Side-chain swaps in a nanobody designed against acylphosphatase

The starting design is a nanobody (VHH) that rests its CDR loops and part of its framework against a helix and nearby loops of an acylphosphatase from Bacillota.

Target sequence: MITLQLNVYGFVQGVGFRFFTQRLADSYGDLTGFVKNEMDGSVTIEVRGPKQSVMKFVEDVKRSPAPSGHVDRVSITEIVDEKSYNGFKVIGY

Starting nanobody: QVQLQESGGGLVQAGGSLRLSCAVSGSTFIFDFMGWYRQAPGKQREFVASISSDGSAGYRDSVKGRFTISRDNAKNTVYLQMNSLKPEDTAVYYCNAIRLLRLGSGRPNNYWGQGTQVTVSS

Predicted complex (target, then binder):
């Protein structure tokens, strides 16, 4: 089990990015975390699960889960602290 | 050839309601997502709502609680019920349908309608 924080930059707000990201995460069956819009126009994702599922999810995010969106850059940080999540949630501002 | 045809747009006073429909022709398969986007003059196209084949729905924050998306898979049709309309909802509304790519298939199948005008007067 690993936990990653993704900071996602690009055309990622106003395009349904949070909805499609949640649908993508749920399609794995074994991912938890959240997706959140940030005030600077970026999106933050925290994702926890088996390493294989998490790493595949990261690659899918880079290709933009939202059809009208575009991902320019993803910064990845491992969260080593013990965190738990209830499902994969969309969070507002 | 897959085609999406929107209907139900028009002129309405603020506080009013409209129901948009979008029918798919040229295919009987069930799209993974159907949804609505809108574009006002001089602005970028923006997400309004989307609904998956299993009925999970998501909304733009500014329309949540006022708009409801639904779909009828048997009719291959998606609907947008728009209540409590505001002048800022004025835009051309576009229907969108997405068939997820399968491994090795190439480009995603992402289909758009021609758009229907919604005008909300104050």
């Amino acid at each position: 089990m690993i936990t990653l924080q993704l900071n996602v930059y690009g055309f990622v707000q106003g395009v349904g990015f949070r909805f499609f990201t949640q649908r993508l995460a749920d399609s794995y069956g074994d991912l938890t975390g959240f997706v959140k819009n940030e005030m600077d126009g970026s999106v933050t994702i925290e994702v926890r699960g088996p390493k294989q599922s998490v790493m595949k999810f990261v690659e899918d995010v880079k290709r933009s889960p939202a059809p009208s969106g575009h991902v320019d850059r993803v910064s990845i940080t491992e969260i080593v602290d013990e965190k738990s999540y209830n499902g994969f949630k969309v969070i507002g501002y | 050839q897959v085609q999406l045809q929107e209907s139900g747009g028009g002129l309405v006073q603020a506080g009013g309601s409209l129901r948009l429909s979008c029918a798919v022709s040229g295919s009987t398969f069930i799209f993974d997502f159907m949804g609505w986007y809108r574009q006002a003059p001089g602005k970028q196209r923006e997400f309004v709502a989307s609904i998956s084949s299993d009925g999970s729905a998501g909304y733009r924050d500014s329309v949540k609680g006022r708009f409801t998306i639904s779909r009828d898979n048997a009719k291959n049709t998606v609907y947008l019920q728009m209540n409590s309309l505001k002048p800022e909802d004025t835009a051309v509304y576009y229907c969108n349908a997405i068939r997820l790519l399968r491994l090795g298939s190439g480009r995603p199948n992402n289909y758009w309608g021609q758009g229907t005008q919604v005008t909300v007067s104050s």

Numbering is sequential along each chain. Binder F33 in CDR1 lies against target F19, F20 and R23. In CDR2, S50 meets target F19 and S56 meets target R23, while I98 in CDR3 spans target F20 and P67. In the framework, F47 covers target V15 and G16 and makes a backbone hydrogen bond to G14, Q44 touches target F11, and D61 forms a salt bridge with target R18.

All structures here are computer models, and the effects on binding are predicted from them rather than measured. Each mutant is made from the parent sequence, the best nanobody so far.

1. Binder S50 rests on target F19, I51 grazes the same ring, and binder N110 grazes target P67. What do S50N, I51L and N110D do together? They are predicted to weaken binding greatly, so the parent sequence stays. No reliable binding position emerges, and the three effects cannot be separated.

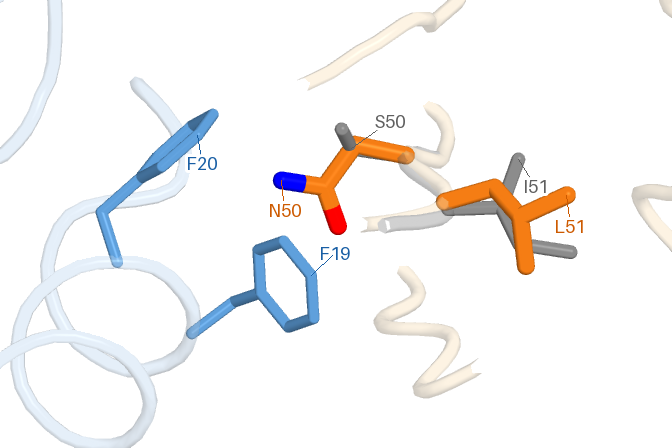
S50N and I51L, overlaid on the earlier pose near target F19 and F20, with old side chains gray, new ones orange and target residues blue. Dashes in these pictures mark polar contacts in a single prediction; only those that persist from model to model count as bonds in the text.

2. Binder G58 only brushes target F19. How does G58V fare? The modelled interface deteriorates sharply, and the swap is dropped. The nanobody has no dependable placement, perhaps because a branched side chain does not fit where glycine sits.

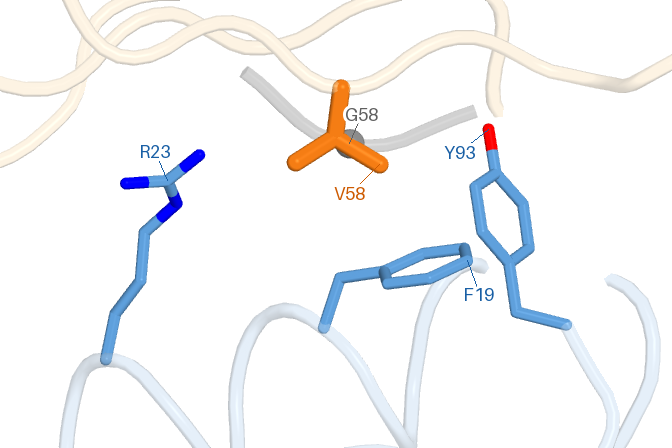
G58V with target F19, R23 and Y93.

3. What does F33D do at the binder's contact with target F19, F20 and R23? It is expected to reduce affinity greatly and is rejected. The model gives no convincing complex. Aspartate could in principle pair with arginine, but burying a charge against two aromatic rings probably costs too much.

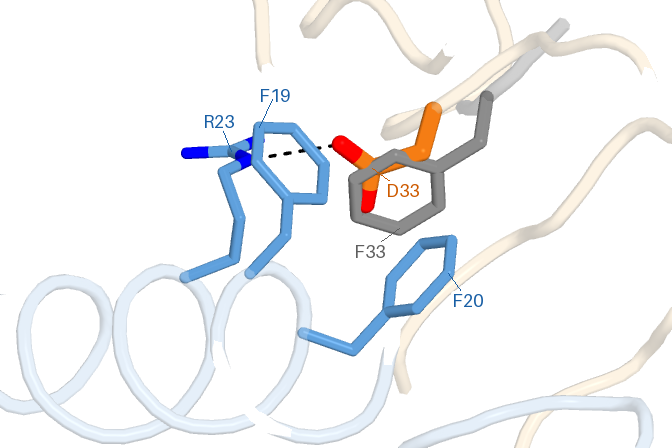
F33D with target F19, F20 and R23.

4. Binder S56 lies against target R23. What follows from S56K? The swap is predicted to strengthen binding and enters the parent sequence. Lysine keeps the contact, although it brings two positive charges close together. Its long hydrocarbon stem may lie along the arginine well enough to offset the repulsion.

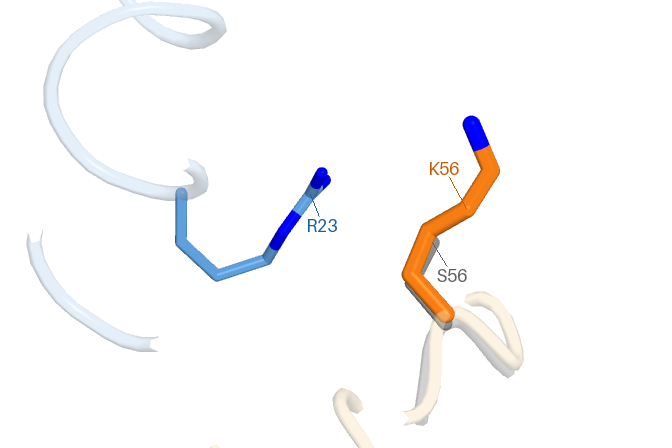
S56K beside target R23.

5. How does S50P affect the spot where the binder's serine meets target F19? A large loss of affinity is expected, and serine stays. No trustworthy binding arrangement is found. Proline restricts the backbone and removes its hydrogen-bond donor, which may distort the strand at the start of CDR2.

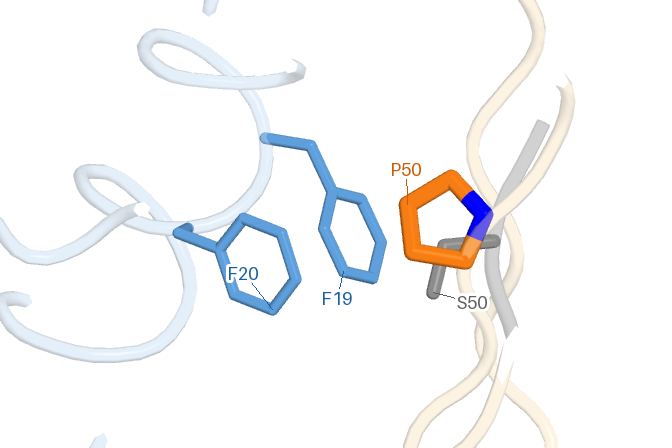
S50P with target F19 and F20.

6. Binder K56 touches target R23, while binder R102 has no steady partner. What comes of K56R with R102P? The modelled interface deteriorates severely, and neither is kept. The new arginine stays against target R23 and adds a salt bridge to D26, but binder L103 loses target L24. Proline, also without a steady contact, may reshape CDR3, though its effect is not isolated.

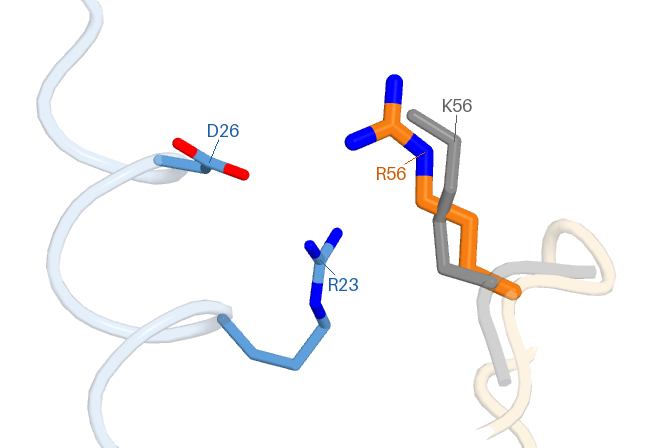
K56R with target R23 and D26.

7. Binder F33 covers target F19, F20 and R23, and binder S105 skims target R63. What about F33Y with S105R? Predicted binding is about the same, so the parent sequence stands. Tyrosine keeps the old ring's partners. Arginine reaches target L24 and Y28 while binder L103 loses its contact with L24, so gain and loss may cancel.

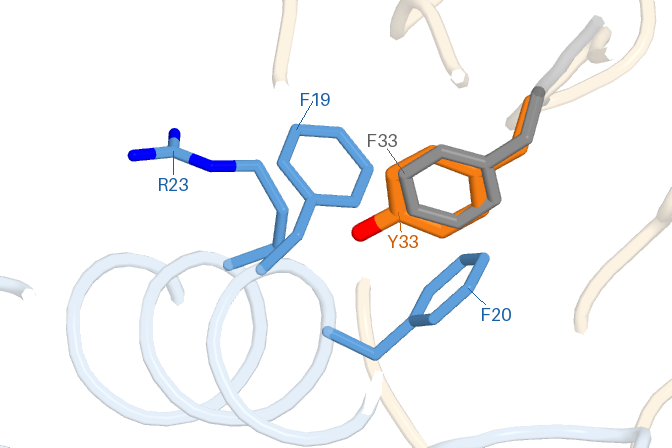
F33Y with target F19, F20 and R23.

8. What does S105P do to the binder's faint contact with target R63? It is expected to enhance affinity and is carried forward. Proline touches that arginine just as lightly, so contacts do not explain the gain. It may stiffen CDR3 in a shape that suits the target.

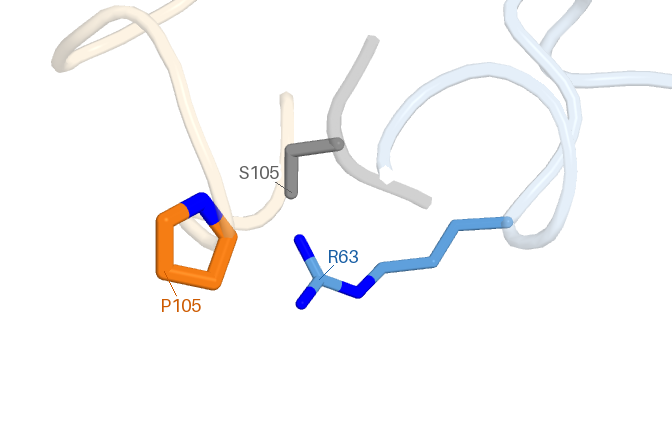
S105P near target R63, with the old binder overlaid on the new pose.

9. Binder N96, at the base of CDR3, has no lasting contact with the target. Does N96L matter? It is predicted to weaken binding greatly, and this mutant is discarded. The complex cannot be placed reliably. Leucine may fit poorly among the binder side chains that surround it in this parent sequence.

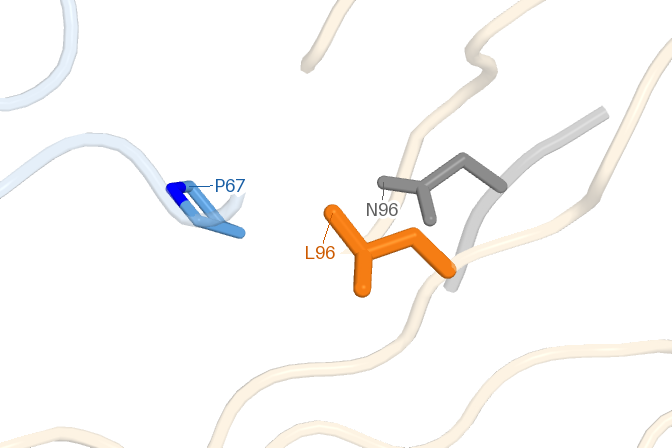
N96L near target P67.

10. Binder F33 meets target F19, F20 and R23, binder K56 shares that arginine, and binder L103 grazes target S27. How do F33Y, K56P and L103I fare? They are expected to reduce affinity and are set aside. Tyrosine and proline keep the old partners, isoleucine has no steady one, and binder Y37 gains a hydrogen bond to the backbone of target V15. Giving up the helpful lysine may contribute, but no swap can be singled out.

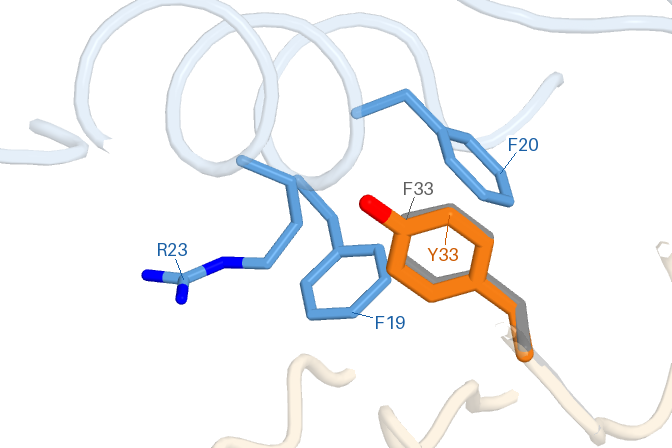
F33Y with target F19, F20 and R23.

11. Binder F33 lies on target F19, F20 and R23, binder S50 also touches F19, and binder N96 lacks a steady partner. What happens with F33I, S50G and N96L? The modelled interface improves, and all three join the parent sequence. Isoleucine keeps the ring's partners, glycine only brushes target F19, and leucine reaches target P67. Binder Y37 now rests on target V15 and hydrogen-bonds to its backbone, and binder L101 meets target R23. Since N96L alone is harmful, the smaller residues at 33 and 50 may make room for it.

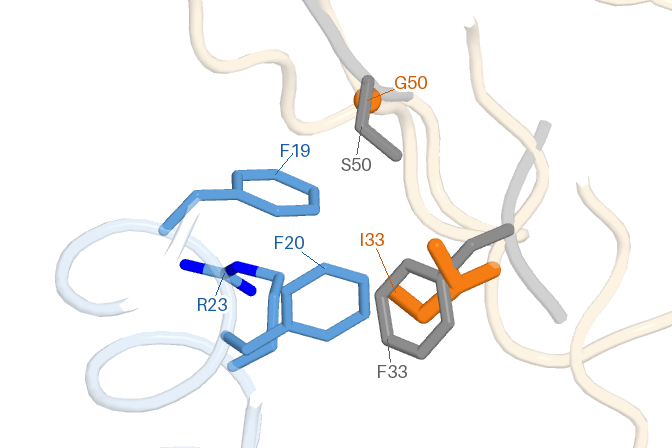
F33I and S50G with target F19, F20 and R23.

12. Binder Y59 has no steady target contact, and binder L101 leans on target R23. What is the effect of Y59G with L101F? The pair is predicted to weaken binding and is dropped. Phenylalanine spans target F20, R23 and L24, and binder F47 gains target F20, but binder R102 loses target L24. The new ring may displace its neighbour, or removing tyrosine may loosen CDR2.

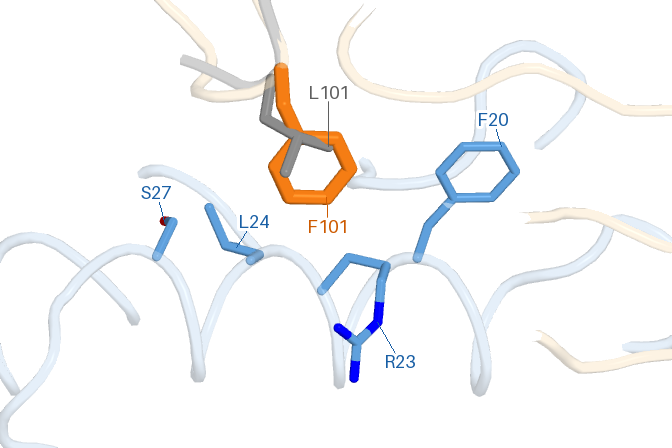
L101F with target F20, R23, L24 and S27.

13. Binder I33 now sits against target F19, F20 and R23. How does I33T compare? Affinity is expected to fall, so isoleucine stays. Threonine keeps both target rings but loses R23. It branches as isoleucine does, yet is probably too short and polar for this patch.

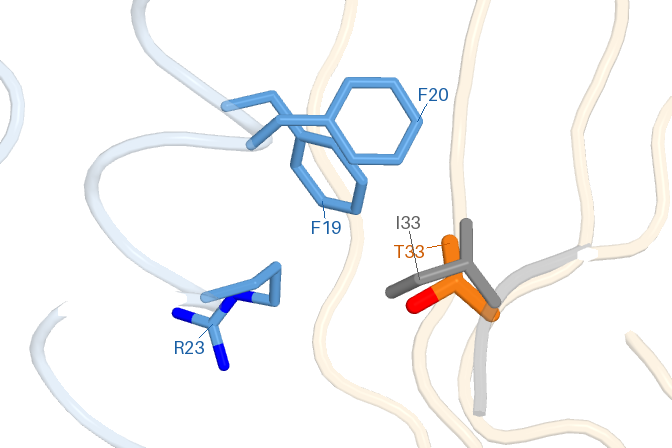
I33T with target F19, F20 and R23.

14. What does I33Q do against those same target residues? The modelled interface deteriorates badly, and the swap is rejected. Glutamine holds target F20 and R23 but loses F19. Binder L101 also leaves target R23, and binder R102 leaves target L24 and Y28. A polar amide probably suits the aromatic patch poorly, with effects that spread to CDR3.

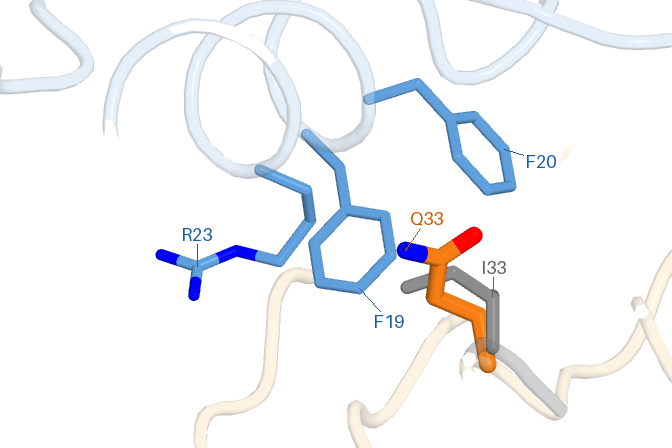
I33Q with target F19, F20 and R23.

15. And I33L, which replaces the isoleucine on target F19, F20 and R23 with its isomer? Binding is predicted to weaken, leaving the parent sequence unchanged. Leucine keeps the same partners, and binder F47 gains target F20, so the contacts do not account for the loss. The position of the branch may matter for a close fit.

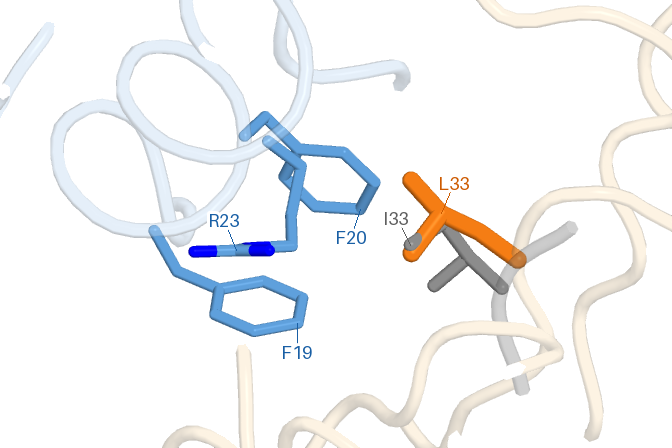
I33L with target F19, F20 and R23.

16. Binder I98 spans target F20 and P67, while binder L103 now has no steady partner. What do I98T and L103P bring? Together they are expected to enhance affinity, and both are kept. Threonine retains only target F20, and proline skims target Y28, D60 and R63. Binder L101 moves from target R23 to D60 and R63, and binder L100 takes its place. Binder Q44 loses target F11, and binder R102 loses target L24. CDR3 seems to settle more favorably, though neither swap can claim the credit alone.

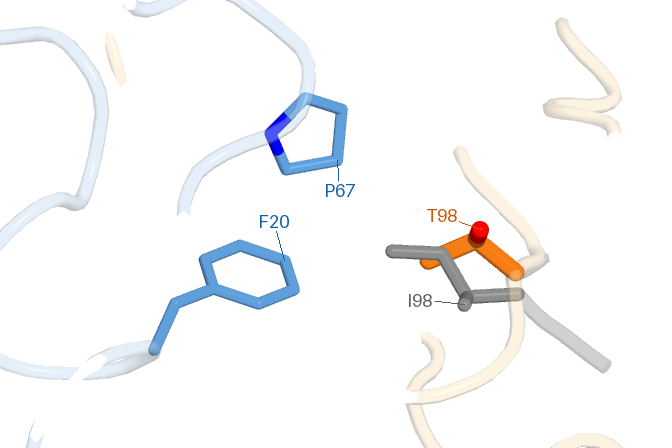
I98T with target F20 and P67.

17. Binder K56 touches target R23, binder G58 brushes target F19, and binder R107 hydrogen-bonds to the backbone of target R63 and S64. How do K56R, G58E and R107Q fare? They are predicted to weaken binding greatly, and none is kept. Arginine adds a salt bridge to target D26, glutamate presses on target F19, and glutamine loses the hydrogen bonds. Among other shifts, binder D54 pairs with target R23, while binder D61 loses its salt bridge to target R18. Crowding at 58 and the lost CDR3 anchor are both plausible causes.

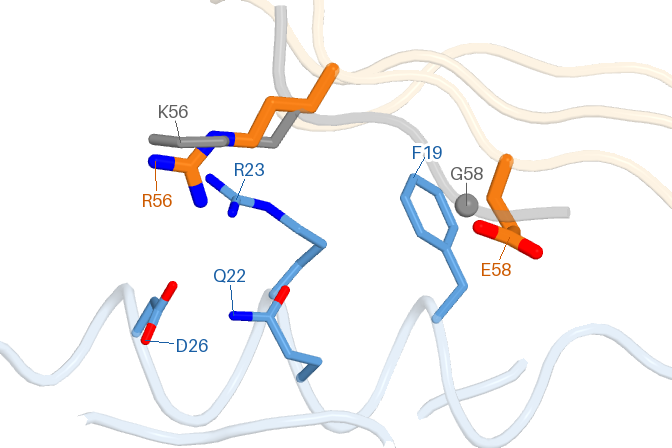
K56R and G58E with target F19, Q22, R23 and D26.

18. Binder G50 makes only glancing contact with target F19. What results from G50W? It is expected to reduce affinity sharply, so glycine remains. Tryptophan reaches target F19 and R23, but the nanobody shifts. Despite gains at target F11, P67 and S68, binder I33 loses target F19, binder K56 loses target R23, and the salt bridge to target R18 breaks. The bulky ring probably pushes the binder out of its seat.

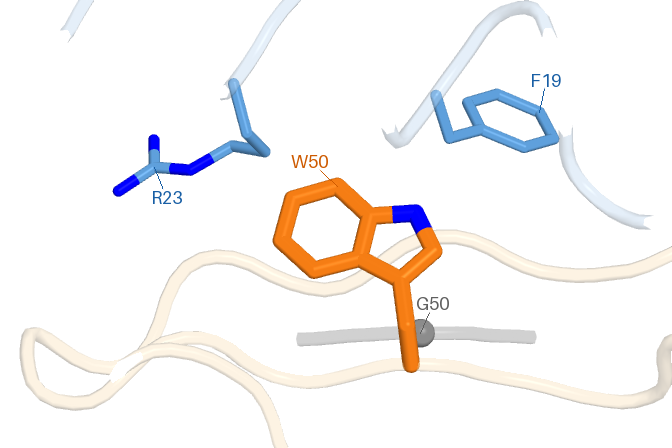
G50W with target F19 and R23.

19. Binder N110 rests on target P67. What does N110E change? The modelled interface is about as good as before, and the parent sequence is retained. Glutamate keeps the same contact, perhaps with its charge facing solvent.

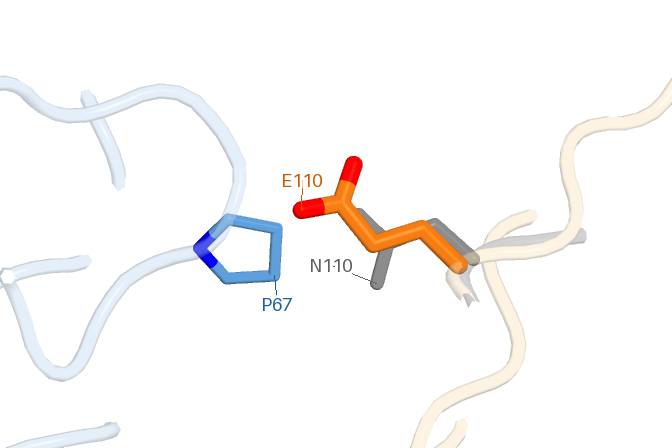
N110E beside target P67.

The best design is mutant 16, which carries F33I, S50G, S56K, N96L, I98T, L103P and S105P. Its interface is modelled with confidence, and it is predicted to bind far better than the starting design.

Final nanobody: QVQLQESGGGLVQAGGSLRLSCAVSGSTFIFDIMGWYRQAPGKQREFVAGISSDGKAGYRDSVKGRFTISRDNAKNTVYLQMNSLKPEDTAVYYCLATRLLRPGPGRPNNYWGQGTQVTVSS

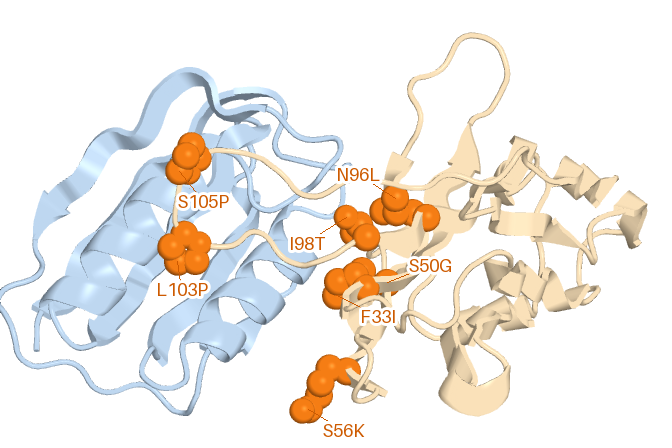
The whole final complex, with the target pale blue, the binder pale orange and side chains that differ from the start as orange spheres.

The predictions favor a nonpolar side chain at binder position 33 against target F19, F20 and R23, with isoleucine preferred to leucine, threonine or glutamine. Around it, binder T98 meets target F20, and binder K56 and L100 lie against target R23. Leucine at 96 is favored only in the company of I33 and G50.

Two further sets of contacts hold the favored model in place. In the framework, Y37 and F47 grip the target loop from G14 to G16, and binder D61 pairs with target R18. CDR3, with prolines at 103 and 105, gathers around target R63: binder L101 lies against it, the backbones of R102, G104 and G106 hydrogen-bond to it, and R107 bonds to the target backbone there. Binder position 110 accepts asparagine or glutamate against target P67.

The predictions argue against polar or charged residues at 33, bulk or proline at 50, and valine or glutamate in place of G58. Added contacts, even salt bridges, are not enough when established ones are lost along the way.